Student: The target is a tautomerase family protein from Paraburkholderia: MPIVTIQVTREGSKPGNDSVTADEKAKLIEGVSQLLLDVLNKPLDATFVVIQEVEKENWGWGGLPVDAYRKQRALKPD

The starting minibinder is: SIRLRADADQRRIIRVEIYDADTGVTLTILVQADGEVSITITSPKPLSAEERRKYKEVLIRLAELVFDALGITFADRTIVLQ

Predicted starting complex, target first:
């Protein structure tokens, strides 16, 4: 029984849209379930997929919210 | 060695974990904030060469799926898993 967790930062691909689209989610769910069937012979009805959209402020890296840490790393010499 | 890197304009951070409850194996792909991709296989028991090959194939196909579905492009696509 595969249990699939997909975590992605909430960032839109279109103006005024700050989220992962329904089409993107459907592609991920169908695609990961099918590849597990094709390669590992995992039945579709035994595969579970959860997609978690994570606000950037809720994503930590280096002890900071991710965008703050990206800025800090970009300012690092060498 | 592996050099898999998303393009500079990519801002999404993505973590995919596949837990295989039948074997206890965990497969993880992380697309980091700087575009670097980390790929791991964690197993409670040693994997045979064939098992490792199949899990590597899953990880490669998973990476392709994630990147295509979310519109991620790569500057470097050489993947070597050990």
């Amino acid at each position: 029984m595969p249990i699939v967790t997909i975590q992605v930062t909430r960032e839109g691909s279109k103006p005024g849209n700050d989220s992962v689209t329904a089409d993107e989610k459907a592609k991920l769910i169908e695609g990961v379930s099918q590849l597990l069937l094709d390669v590992l012979n995992k039945p579709l009805d035994a595969t579970f997929v959860v997609i978690q959209e994570v606000e950037k402020e809720n994503w930590g890296w280096g002890g900071l919210p991710v965008d703050a840490y990206r800025k800090q790393r970009a300012l690092k010499p060498d | 060695s592996i050099r898999l890197r998303a393009d500079a304009d990519q801002r999404r951070i993505i973590r995919v974990e596949i837990y295989d409850a039948d074997t206890g194996v965990t497969l993880t792909i992380l697309v980091q904030a700087d575009g670097e991709v980390s790929i791991t296989i964690t197993s409670p028991k040693p994997l045979s060469a064939e098992e490792r090959r199949k899990y590597k194939e899953v990880l490669i196909r998973l990476a392709e799926l994630v990147f295509d579905a979310l519109g991620i492009t790569f500057a470097d696509r050489t993947i070597v898993l050990q």

All structures and binding outcomes here are predicted, not measured.

What do A8P and A49P do to the binder?

Tutor: They bring a predicted gain, making this mutant the reference, the design we build on and compare against. Neither loop position 8 nor helix position 49 steadily touches the target, before or after. Elsewhere, binder R11 and R12 gain contact with target R70 and G12, and binder R61 forms a salt bridge with target D38. Proline restricts the backbone, so the benefit may be indirect.

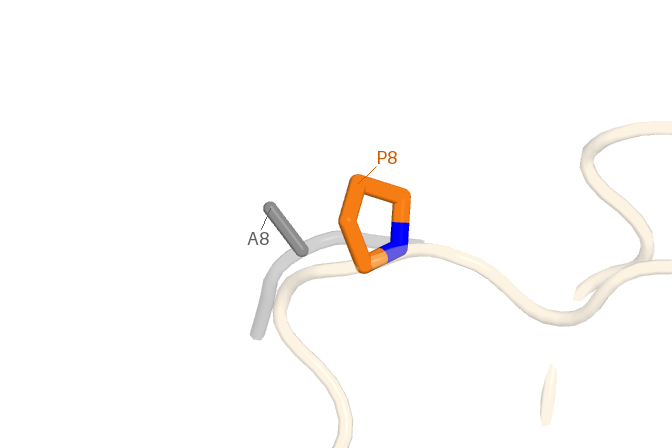
Binder A8P, with the old side chain gray and the new one orange; target residues, otherwise blue, are too distant to appear. Only one of the repeated predictions is pictured each time, with dashes for its possible hydrogen bonds; the discussion ignores those that don't recur across predictions.

Student: What about I14S with R15T?

Tutor: That is a large predicted loss. Both sit in binder strand 2, which pairs with a target strand. T15 keeps the backbone pairing with target Q7, adding a hydrogen bond to it and contact with target W59. S14 still meets target V8, but a small polar serine probably covers that valine poorly compared with isoleucine.

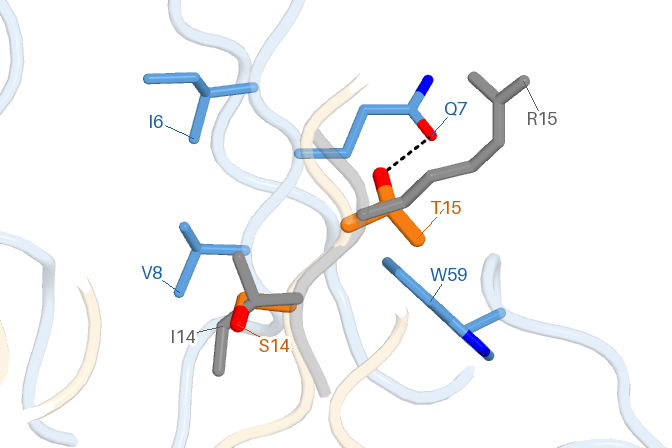
Binder R15T and I14S with target I6, Q7, V8 and W59.

Student: How do K54E, E57Q and A69N fare?

Tutor: Predicted affinity decreases. Along the binder helix, position 54 still only grazes target V39 and L40, and 57 stays against V39. A69 rests on target K27 and L28, whereas N69 retains only K27. A polar amide may suit that leucine poorly, though its effect isn't isolated.

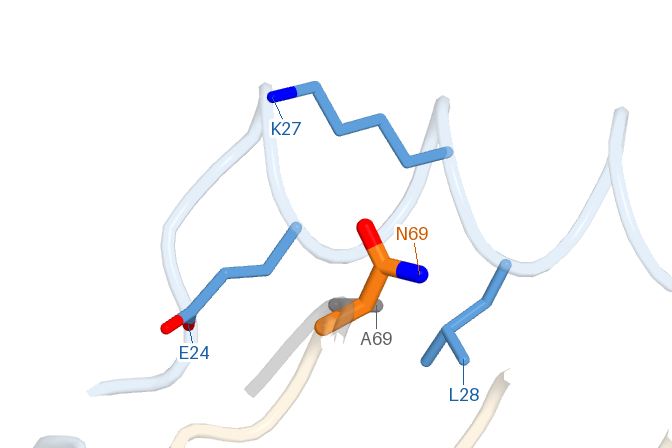
Binder A69N with target E24, K27 and L28.

Student: And D22M with R61W?

Tutor: The prediction is essentially unchanged, and the reference stays. In the binder loop, M22 gives up a salt bridge to target K42 and a hydrogen bond to target M1. On the helix, W61 keeps arginine's contacts with target L35 and V39 but loses the bridge to D38. These bridges may be dispensable, or their loss offset.

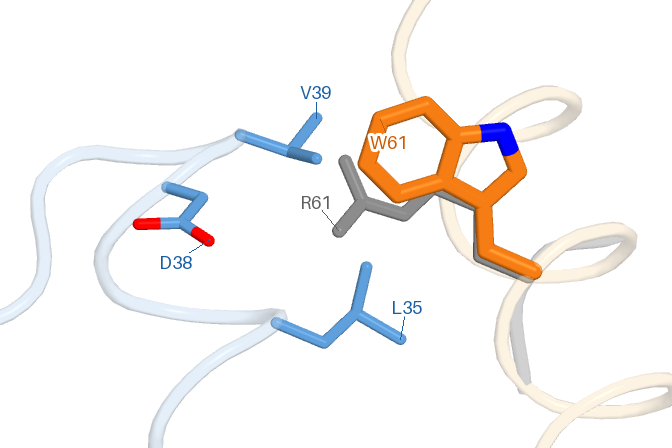
Binder R61W beside target L35, D38 and V39.

Student: What happens with I18L and A21M?

Tutor: This mutant comes out behind in the prediction. Strand residue 18 still meets target V4 and L36, and loop residue 21 still pairs with target M1. However, the binder helix loses contacts with target L35, D38 and V39, while other contacts appear. Leucine's different branching might shift how the helix sits.

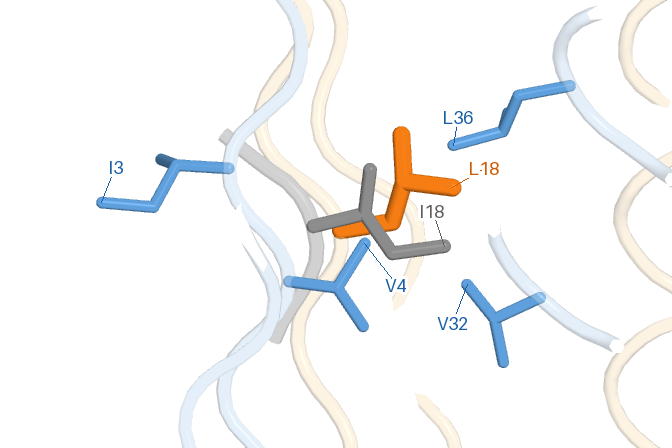
Binder I18L among target I3, V4, V32 and L36.

Student: What about R11I, L30M and K54A?

Tutor: They give a predicted loss. Binder loop residue 11 trades a salt bridge to target D67 and contacts with R70 for contacts with target T9 and W59. Binder I13 loses its hold on T9 as R12 takes over the pairing, suggesting an unfavorable strand rearrangement. Binder positions 30 and 54 have little target contact either way.

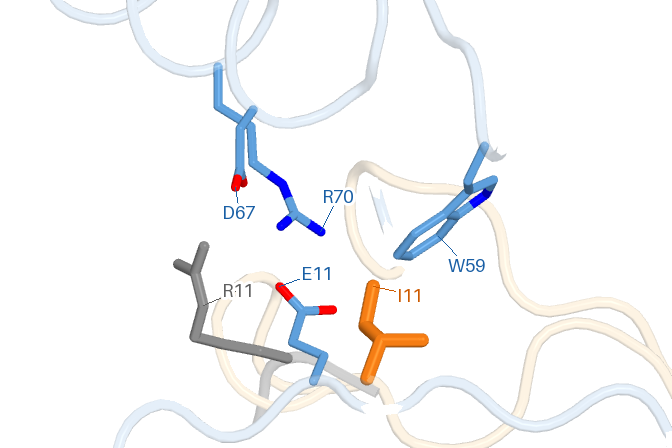
Binder R11I with target E11, W59, D67 and R70.

Student: And R15E, V16I and A69S?

Tutor: Predicted affinity falls. On the strand, E15 keeps the backbone pairing with target Q7, and I16 stays against target I6. On the helix, S69 retains target L28 but loses K27. These modest contact changes don't single out a cause.

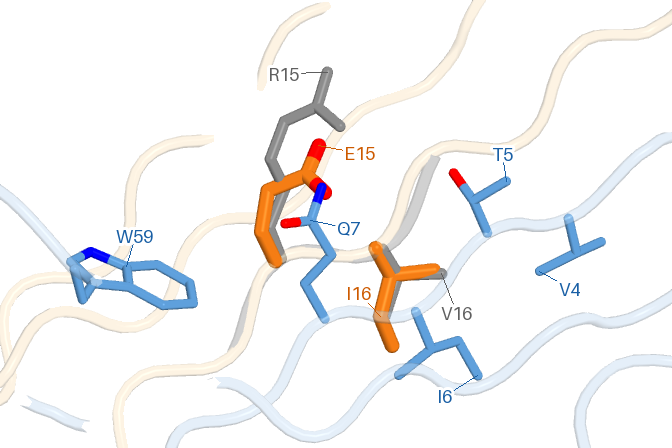
Binder R15E and V16I with target V4, T5, I6, Q7 and W59.

Student: How does Y19R with D20E compare?

Tutor: It comes out about level in the prediction and isn't carried forward. Binder position 19 pairs with target I3 through its backbone, which arginine preserves. The longer E20 keeps the salt bridge to target K42 and also reaches target M1, without evident benefit.

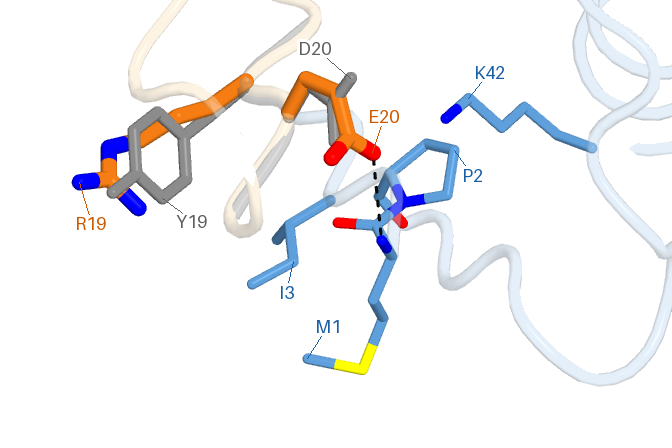
Binder D20E and Y19R with target M1, P2, I3 and K42.

Student: What do I13D, A21V and L62A do?

Tutor: Predicted affinity increases, and this becomes the reference, with both prolines retained. Strand residue D13 keeps isoleucine's contacts with target T9 and W59, loses V66, and gains a salt bridge to target R70. Loop residue V21 holds target M1 and adds I3. Helix residue A62 loses target V32 and only brushes L35. The new charge pair and nonpolar contact plausibly outweigh that, but no substitution can be credited alone.

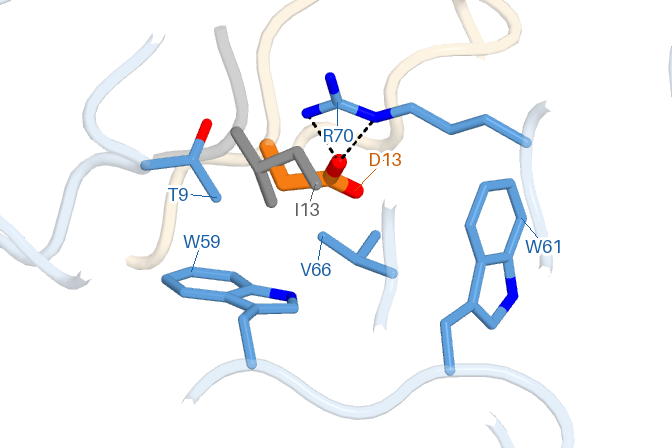
Binder I13D with target T9, W59, W61, V66 and R70.

Student: What about I14H and D20V?

Tutor: The predicted loss is large. Binder V20 loses aspartate's salt bridge to target K42 and hydrogen bond to the M1 backbone. H14 still touches target V8, but is more polar than isoleucine. Both mutants with a polar residue at 14 fall far behind, suggesting a hydrophobic preference, although each carries another substitution.

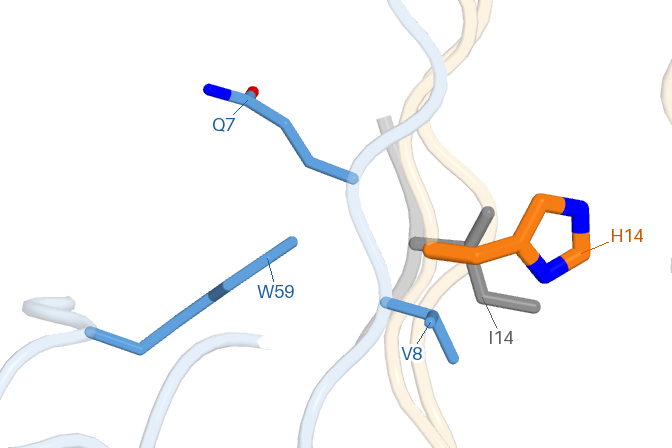
Binder I14H beside target Q7, V8 and W59.

Student: And V16Y with R61L?

Tutor: That comes out behind in the prediction. Binder Y16 reaches beyond target I6 to V4 and V32, while L61 only skims target L35, which arginine lies against. Tyrosine may crowd this nonpolar space or bury its hydroxyl unfavorably, so wider contact need not mean better fit.

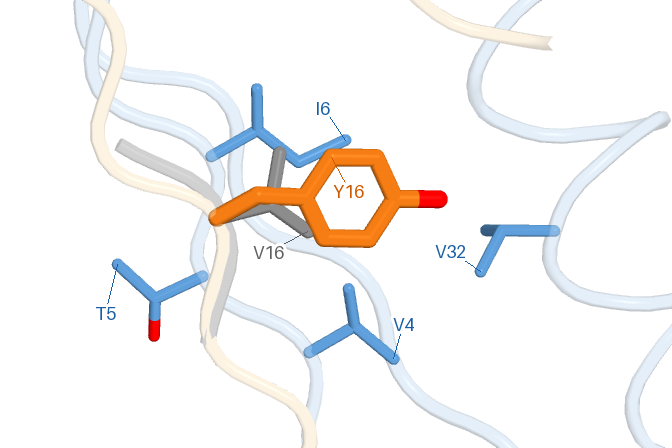
Binder V16Y among target V4, T5, I6 and V32.

Student: How do E17N, E57I and V58L fare?

Tutor: Predicted affinity decreases. Binder N17 preserves the backbone pairing with target T5. On the helix, I57 loses target V39, while L58 adds target L35 and L36 to V39 and L40. Binder D20 and D34 lose contacts with target M1 and W61, so the extra bulk might alter the binder's seating.

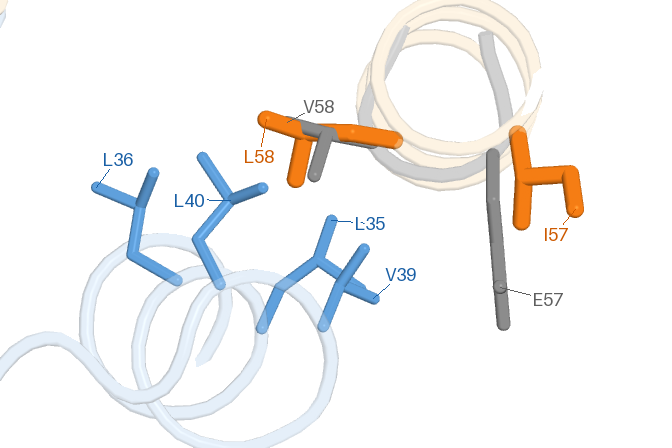
Binder V58L and E57I with target L35, L36, V39 and L40.

Student: What happens with Y19I, A62V and L65T?

Tutor: The result is a predicted loss. Binder I19 keeps the pairing with target I3, and V62 meets target L35 more fully than alanine. But L65 spans target G31 and V32, whereas T65 reaches only G31. The shorter, polar threonine probably covers this target helix less well.

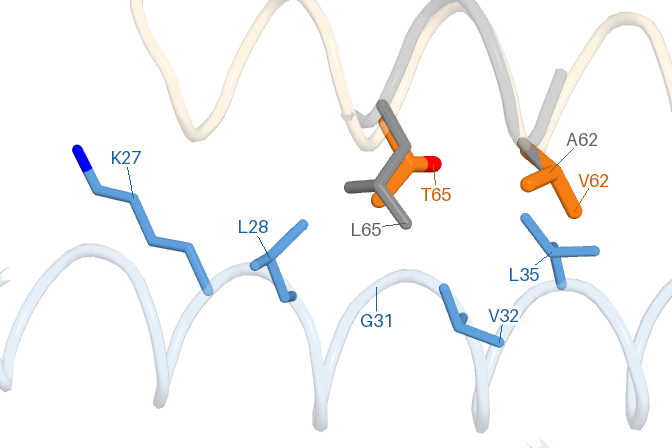
Binder L65T and A62V with target K27, L28, G31, V32 and L35.

Student: And E17F, I18V and V66M?

Tutor: This mutant comes out far behind in the prediction. Binder F17 adds side-chain contact to its pairing with target T5, V18 still meets target V4 and L36, and helix residue M66 stays on target L28. Contacts with target M1 and W61 are lost elsewhere, but that also happens in milder losses, leaving the size of this one unexplained.

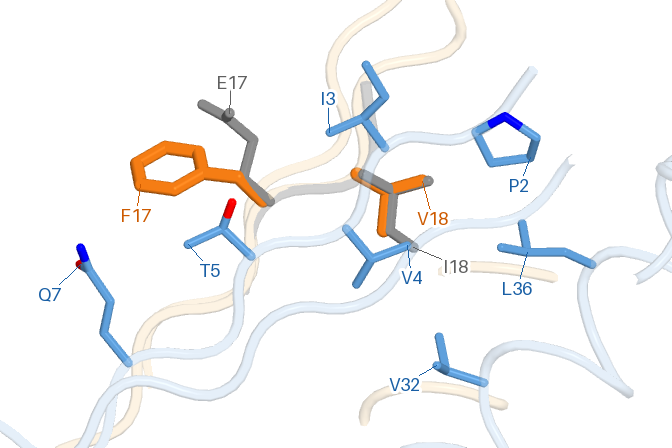
Binder I18V and E17F with target residues including V4, T5 and L36.

Student: What about I18V with A33L?

Tutor: Predicted affinity drops. V18 keeps isoleucine's partners, though it may fill the space less well. Binder loop residue L33 extends from target R70 to W61 and R73, while neighboring D34 loses its W61 contact and R73 salt bridge. The previous mutant shares I18V and falls further, so that substitution alone probably doesn't explain its large loss.

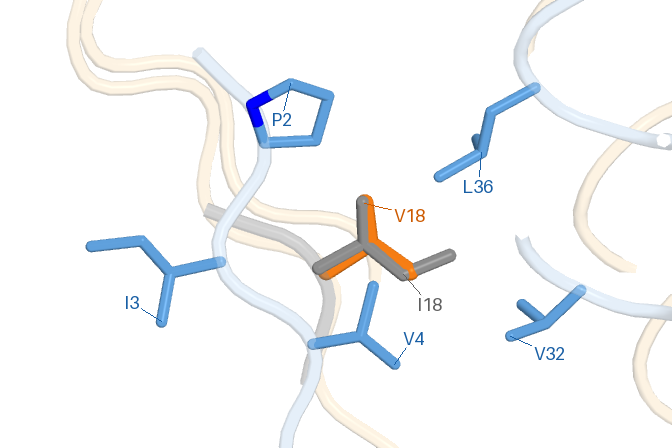
Binder I18V among target P2, I3, V4, V32 and L36.

Student: How do Y55W, E57Y and V66I compare?

Tutor: They bring a predicted loss. These helix positions keep their respective target partners, L40, V39 and L28, while binder L65 loses target V32. Each side chain grows, which may nudge the helix out of position.

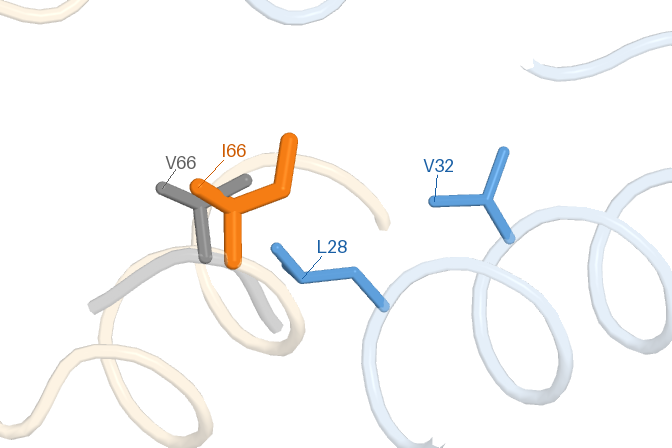
Binder V66I beside target L28 and V32.

Student: Which design is best overall, and what does this target want?

Tutor: The predictions favor the reference carrying A8P, I13D, A21V, A49P and L62A: SIRLRADPDQRRDIRVEIYDVDTGVTLTILVQADGEVSITITSPKPLSPEERRKYKEVLIRAAELVFDALGITFADRTIVLQ

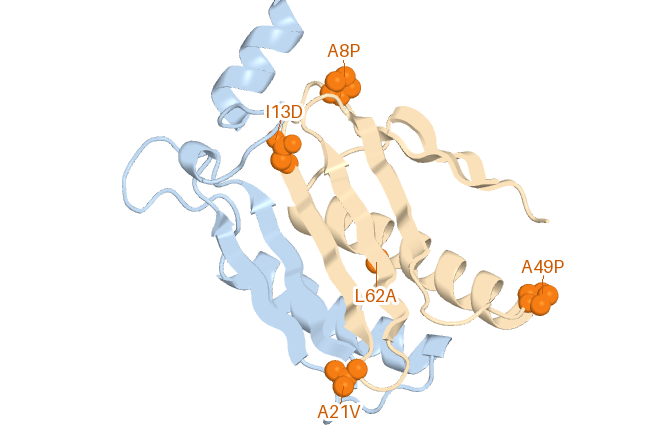
The final complex, with the target pale blue, the binder pale orange and side chains that differ from the start as orange spheres.

Its modelled interface rests on strand pairing, with the backbone of binder residues 13, 15, 17, 19 and 21 bonding to target T9, Q7, T5, I3 and M1. Between these, the predictions favor branched hydrophobic side chains: binder I14, V16 and I18 against target V8, I6 and V4. Near the strand's ends, they favor acidic residues at 13 and 20, facing target R70 and K42, and valine at 21.

The binder helix covers the target's nonpolar helix face, with Y55 and V58 at target L40, L65 at G31 and V32, and V66 and the small A69 at L28. Binder positions 22 and 61 appear more tolerant, and alanine suffices at 62.

Because substitutions come in groups, these preferences are inferences. The predictions argue against polar residues at binder 14, 65 and 69, removing the acid at 20, reshaping 16 or 18, and adding bulk at 55, 58 or 66.